The target is thioredoxin from Gammaproteobacteria, a member of a family of small proteins known for reducing disulfide bonds. The site of interest runs across two helices and the neighboring edge of its beta sheet, mixing hydrophobic side chains with charged and polar ones.

Target sequence: MRRITTHDELEAEAQRHAYLLLKISASWCNPCQIYSPIIESVSKTRSDISVAEVDVDDMPAIRETFHVRSVPTLIMFKNGSAVDSLIGSQAVENVHAWIDHTIQA

The binder is a nanobody, which starts from this sequence: EVQLVESGGGLVQAGGSLRLSCAASGFTVSEYMMGWYRQAPGKQRVVVASIFRLGRTDYANSVKGRFTISRDNAKNTVYLQMNSLKPEDTAVYYCARKRLFGTGAKDSWGQGTQVTVSS

The structures and outcomes described here are a model's predictions, plausible but untested by experiment. Residues are numbered sequentially along each chain, not by an antibody scheme. Each step mutates the best design so far and is compared with it.

## Step 1: R53N/L54Y

In the binder's CDR2 loop, R53 rests on target V83 and the similarly charged K78. L54 touches target V83, D84, T102 and A105, and makes a backbone hydrogen bond with V83.

The predicted effect of R53N/L54Y on binding is negative. The variant has no reliable pose, so the cause is unclear, though tyrosine may be too bulky for the leucine's place.

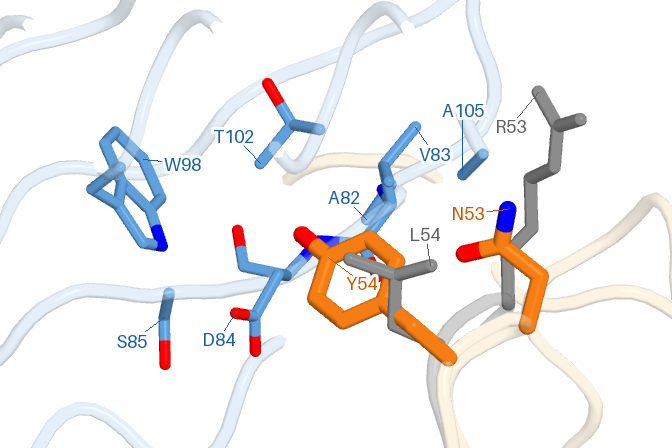
R53N/L54Y laid onto the earlier pose, with old side chains in gray, new ones in orange and target residues, including V83, D84 and T102, in blue. Only one of the repeated predictions is pictured each time, with dashes for its possible hydrogen bonds; the text follows the consensus of the predictions, so the two can differ.

## Step 2: S50Y/L100I

S50 in CDR2 hydrogen-bonds to target H67. L100 in CDR3 nestles among target L10, E11, F66 and F77.

The S50Y/L100I mutant should bind less avidly than the starting design. The model cannot place it with confidence. A ring could crowd the serine's space, or isoleucine's earlier branch could fit the hydrophobic patch poorly.

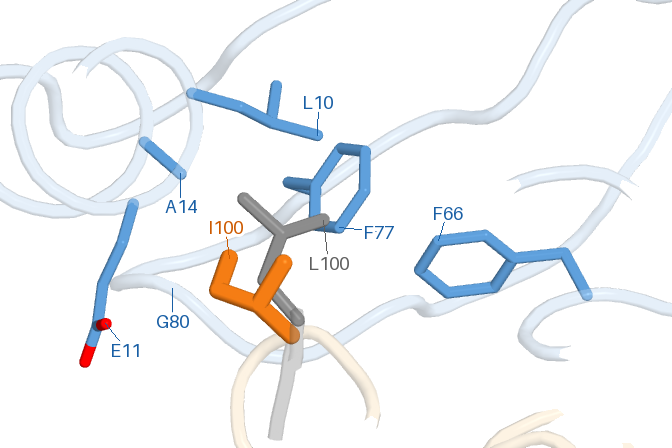
L100I beside target L10, E11, F66 and F77.

## Step 3: F52L/R56S

These CDR2 residues face a target strand, where F52 lies across A82, V83 and D84, and R56 hydrogen-bonds to S85.

With F52L/R56S, modelled binding suffers. The new contacts are uncertain, but both side chains shrink, plausibly giving up packing surface and polar reach.

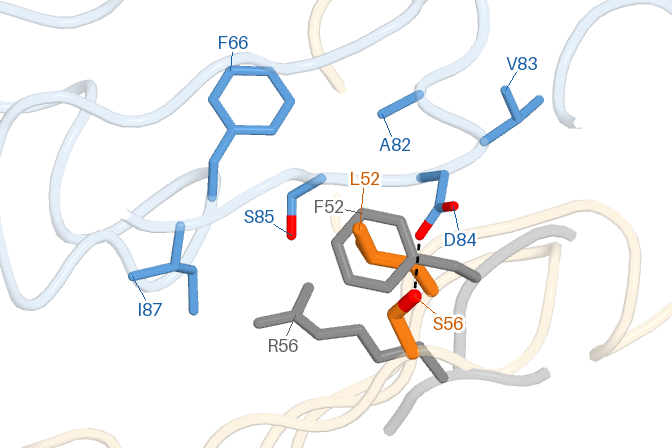
F52L/R56S along target A82, V83, D84 and S85.

## Step 4: L100F

This time binder L100 changes alone, in its spot against target L10, E11, F66 and F77.

Our model estimates that L100F diminishes binding. No dependable pose emerges. Since phenylalanine is also hydrophobic, the result suggests that size and shape matter in this patch.

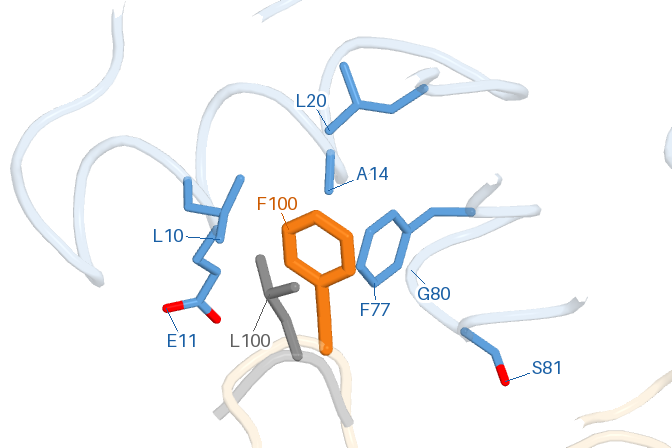
L100F with target L10, A14, L20 and F77.

## Step 5: F52H/R99H

Histidine replaces both binder F52, which covers target A82 through D84, and R99 in CDR3, which only grazes target T65 and F66.

Binding after F52H/R99H is predicted to be reduced. The pose is unresolved, and neither mutation can be singled out, although a smaller, more polar ring may cover the strand less well.

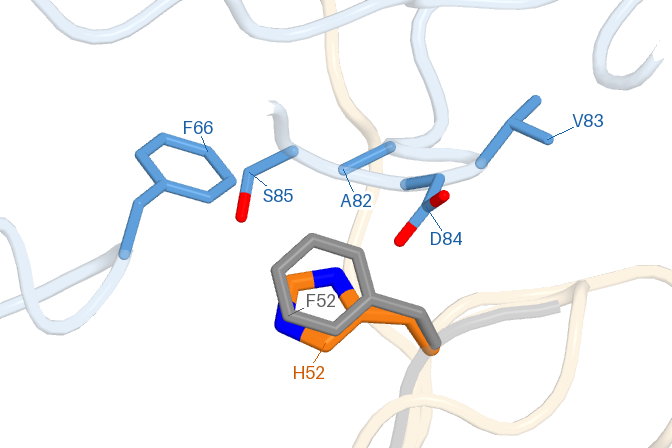
F52H laid onto the earlier pose, near target F66, A82, V83 and D84.

## Step 6: F52Y/L54K

Binder F52 and L54 both lean on target V83 and D84. These mutations add a hydroxyl to the first and a positive charge to the second.

The computed effect of F52Y/L54K is negative, so the starting design stays. There is no trustworthy pose to inspect, but partly burying polar groups can be costly if they find no partners.

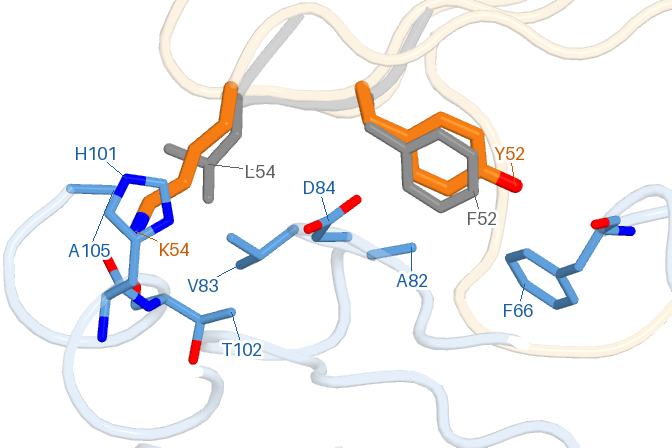
F52Y/L54K laid onto the earlier pose, near target A82, V83, D84 and A105.

## Step 7: R99D

This mutation reverses the charge of binder R99, which makes only glancing contact with target T65 and F66.

The R99D mutant should bind more avidly than the starting design, and it is carried forward. The aspartate itself just brushes target F66, G80 and S81, but hydrogen bonds appear elsewhere. The backbone of binder E31 bonds to target S81, while binder R53 and L100 pair backbone to backbone with target A82 and G80, respectively.

Meanwhile, binder L100 leaves target E11, F101 leaves target H7, and K64 moves away from the positive target R69. The benefit therefore seems indirect, perhaps letting the loops settle more comfortably against the strand.

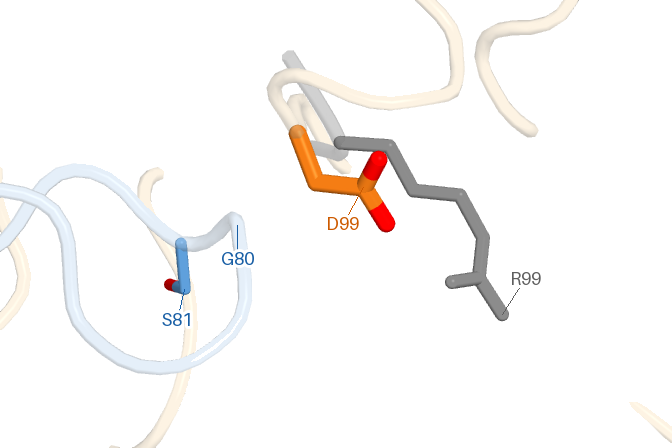
R99D beside target G80 and S81.

## Step 8: L54Q/D58H

In CDR2, L54 contacts target V83, D84, T102 and A105, while D58 rests against target H67.

With L54Q/D58H, predicted binding weakens. Q54 keeps the backbone bond to target V83 and hydrogen-bonds to the backbone of target H101, but loses T102. H58 still touches target H67, and binder R56 loses its bond to target S85. The added hydrogen bond apparently does not repay these losses.

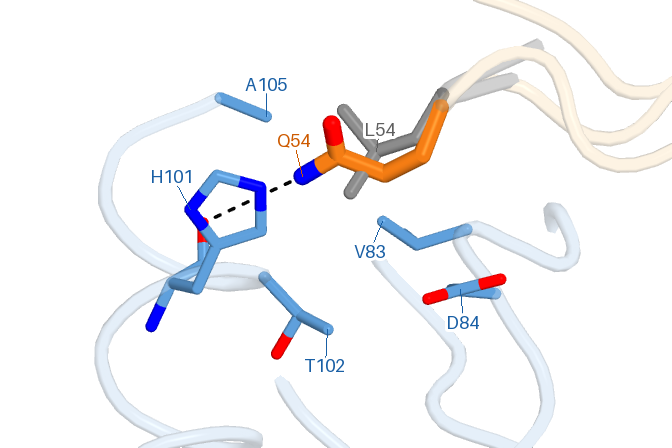
L54Q with target V83, H101, T102 and A105.

## Step 9: F101N

In the best design so far, F101 of CDR3 spreads over target E11, A14, Q15, N79 and G80.

Our model estimates that F101N lowers affinity. Asparagine retains only a faint contact with target E11, so the likely cause is lost packing that a short polar side chain cannot replace.

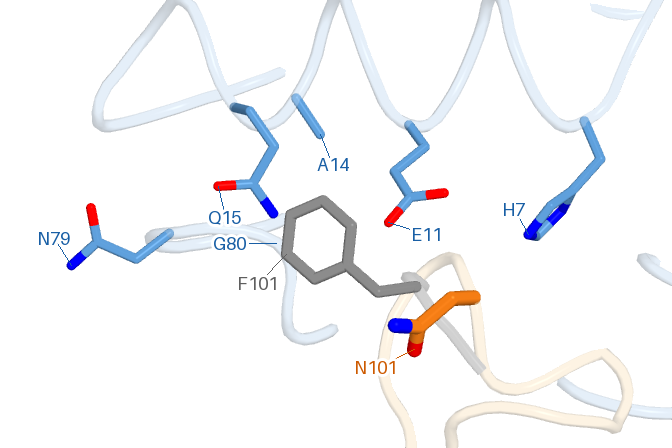
F101N with target E11, A14, Q15, N79 and G80.

## Step 10: L100F/F101I

Binder L100 now touches target L10, F66 and F77 and shares a backbone bond with G80. Next door, F101 spans the target's first helix and its N79–G80 loop.

Binding after L100F/F101I is predicted to be sharply reduced, and the model finds no convincing pose. L100F is a reasonable suspect given step 4, but F101I has no separate test.

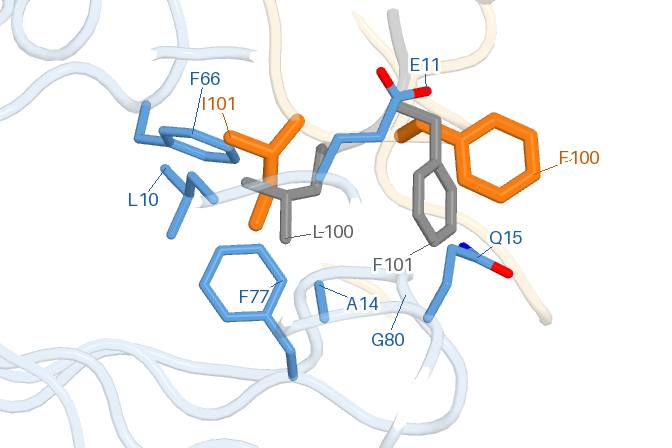
L100F/F101I among target L10, A14, F66, F77 and G80.

## Step 11: S50T

Binder S50 hydrogen-bonds to target H67. Threonine keeps the hydroxyl and adds a methyl group.

The predicted effect of S50T is strongly negative. Without a reliable pose the reason remains a guess, but so large a penalty for one methyl suggests very little spare room.

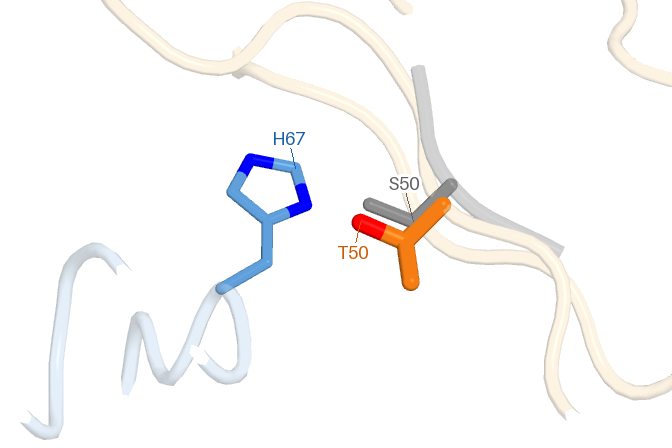
S50T beside target H67.

## Step 12: F52W/F101I

Binder F52 lies along target A82 through S85, while F101 covers target E11, A14, Q15, N79 and G80. One ring grows, and the other gives way to a branched aliphatic side chain.

The F52W/F101I mutant should bind more tightly than the best design so far, and both mutations are kept. W52 holds the strand contacts and also reaches target F66 and I75, while I101 sits against target H7 and E11. Binder R53 and L54 lose their backbone bonds to the strand, and L100 loses target F66.

Tryptophan's broader hydrophobic face may outweigh those losses, although the credit cannot be divided between the two mutations.

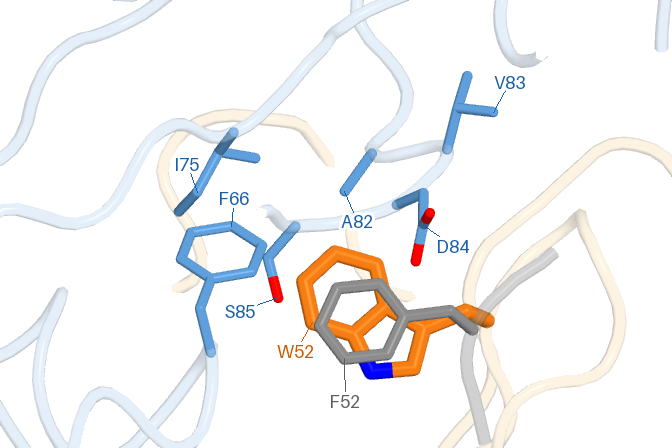
F52W with target F66, I75 and A82 through S85.

## Step 13: A105G/K106L

Further along CDR3, the binder's A105 has no consistent target contact, and K106 only skims target E11.

With A105G/K106L, modelled binding improves, and the pair is carried forward. G105 has no steady partner either, L106 lightly touches target T65, and binder R53 stops packing against target K78. These contacts explain little, though glycine's flexibility or the removal of a charge might favor a better loop shape.

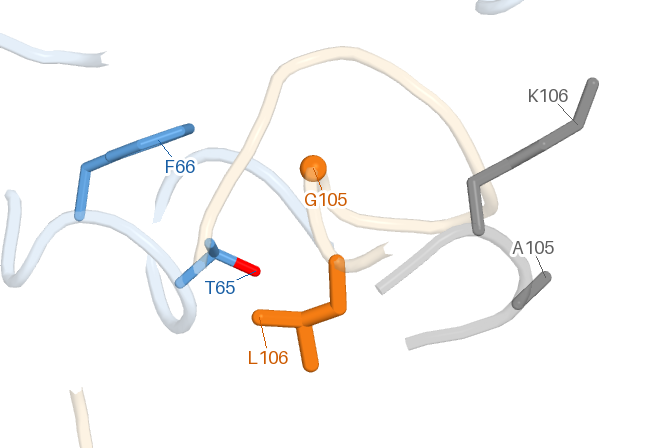
A105G/K106L near target T65 and F66, with the old binder laid onto the new pose.

## Step 14: R56H/Y59P

Binder R56 now forms a salt bridge with target D84 and hydrogen-bonds to the side chain and backbone of S85. Y59, also in CDR2, bonds through its backbone to target R69.

Our model estimates that R56H/Y59P greatly diminishes binding. H56 hardly reaches target D84, and binder S50 loses its packing against target H67, while P59 keeps the backbone bond. Losing arginine's polar network is the likeliest cause, though proline may also strain the binder.

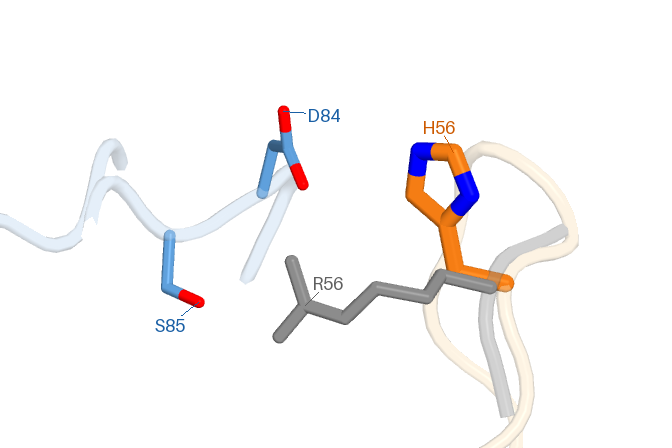
R56H beside target D84 and S85.

## Step 15: S50F

Binder S50 both touches and hydrogen-bonds to target H67. Phenylalanine puts a large nonpolar ring in its place.

Binding after S50F is expected to be much weaker. F50 still contacts target H67 but cannot make the hydrogen bond. The binder's framework residue V47 loses its hold on target E64, and R56 loses its bond to the backbone of target S85. The ring may wedge the surfaces apart, consistent with the poor showing of threonine and of the tyrosine-containing variant.

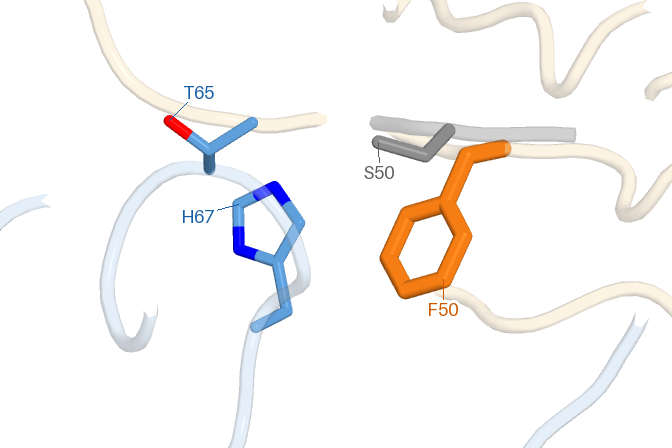
S50F with target T65 and H67.

## Step 16: D58Y/G104N

Binder D58 lies against target H67 and forms a salt bridge with R69. G104 in CDR3 has no lasting target contact.

The computed effect of D58Y/G104N is negative. Y58 keeps the contact with target H67 but loses the salt bridge, and N104 finds no steady partner. Binder K98 gains a hydrogen bond to target H67, while V47 and W52 lose target E64 and V83, respectively. The missing charge pair probably contributes to the decline.

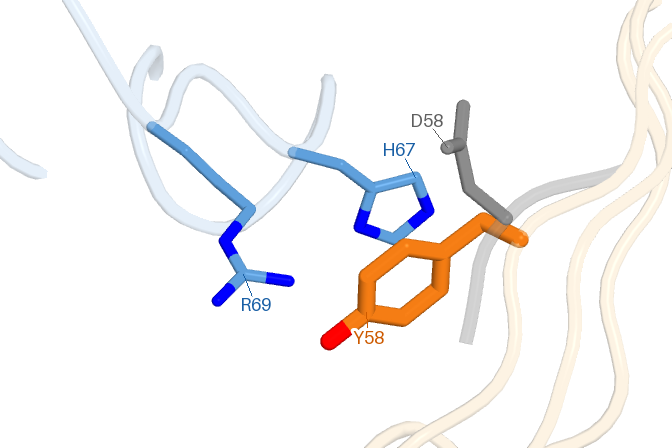
D58Y beside target H67 and R69.

## Step 17: R56M/D58N

Binder R56 pairs with target D84, and binder D58 with target R69. Both replacements are neutral and broadly similar in shape to the originals.

The R56M/D58N mutant should bind far less avidly than the best design so far. Its pose is uncertain, but neither new residue can form a salt bridge, which suggests that complementary charge matters here.

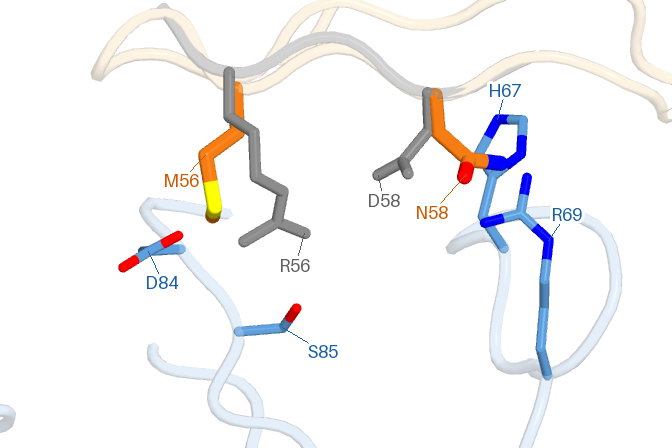
R56M/D58N laid onto the earlier pose, near target H67, R69, D84 and S85.

## Step 18: D107V

Binder D107, near the end of CDR3, has no stable contact with the target. Valine swaps its charge for a small hydrophobic group.

With D107V, predicted binding improves, and the mutation is kept. V107 only grazes target T65, but binder L106 now packs against target I62, and the backbone of G105 hydrogen-bonds to target H7. Binder K64 also sheds a close approach to the like-charged target R69. The valine probably helps by repositioning its neighbors.

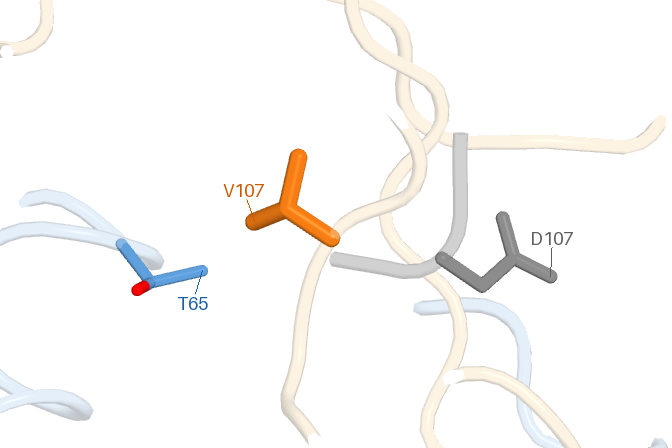
D107V near target T65.

## What this target wants

The best design overall carries F52W/R99D/F101I/A105G/K106L/D107V. It is predicted to bind far better than the start, with a confidently modelled interface.

Final sequence: EVQLVESGGGLVQAGGSLRLSCAASGFTVSEYMMGWYRQAPGKQRVVVASIWRLGRTDYANSVKGRFTISRDNAKNTVYLQMNSLKPEDTAVYYCARKDLIGTGGLVSWGQGTQVTVSS

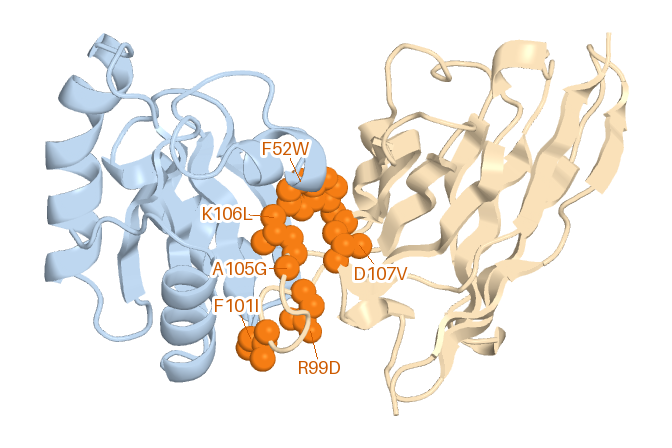
The whole final complex, with the target in pale blue, the binder in pale orange and side chains that differ from the start as orange spheres.

In CDR2, the predictions favor a broad aromatic side chain at position 52, where tryptophan covers target F66, I75 and the A82–S85 strand. Around it they favor matched polar partners: a small serine at 50 for target H67, arginine at 56 for target D84 and S85, and aspartate at 58 for target R69. Leucine at 54 adds packing against target V83, and every variant replacing it fares worse, though always alongside another mutation.

In CDR3, they favor leucine at 100 against target L10, A14 and F77, with its backbone bonded to G80. Hydrophobic residues also suit position 101, which ends up against target A14 and Q15, and position 106, against target H7, A61, I62 and T65. Aspartate at 99 and valine at 107 appear to help indirectly, through the contacts other binder residues make.

The predictions argue against anything larger than serine at binder position 50, phenylalanine at 100, a short polar residue at 101, and mutations that give up the salt bridges at 56 and 58.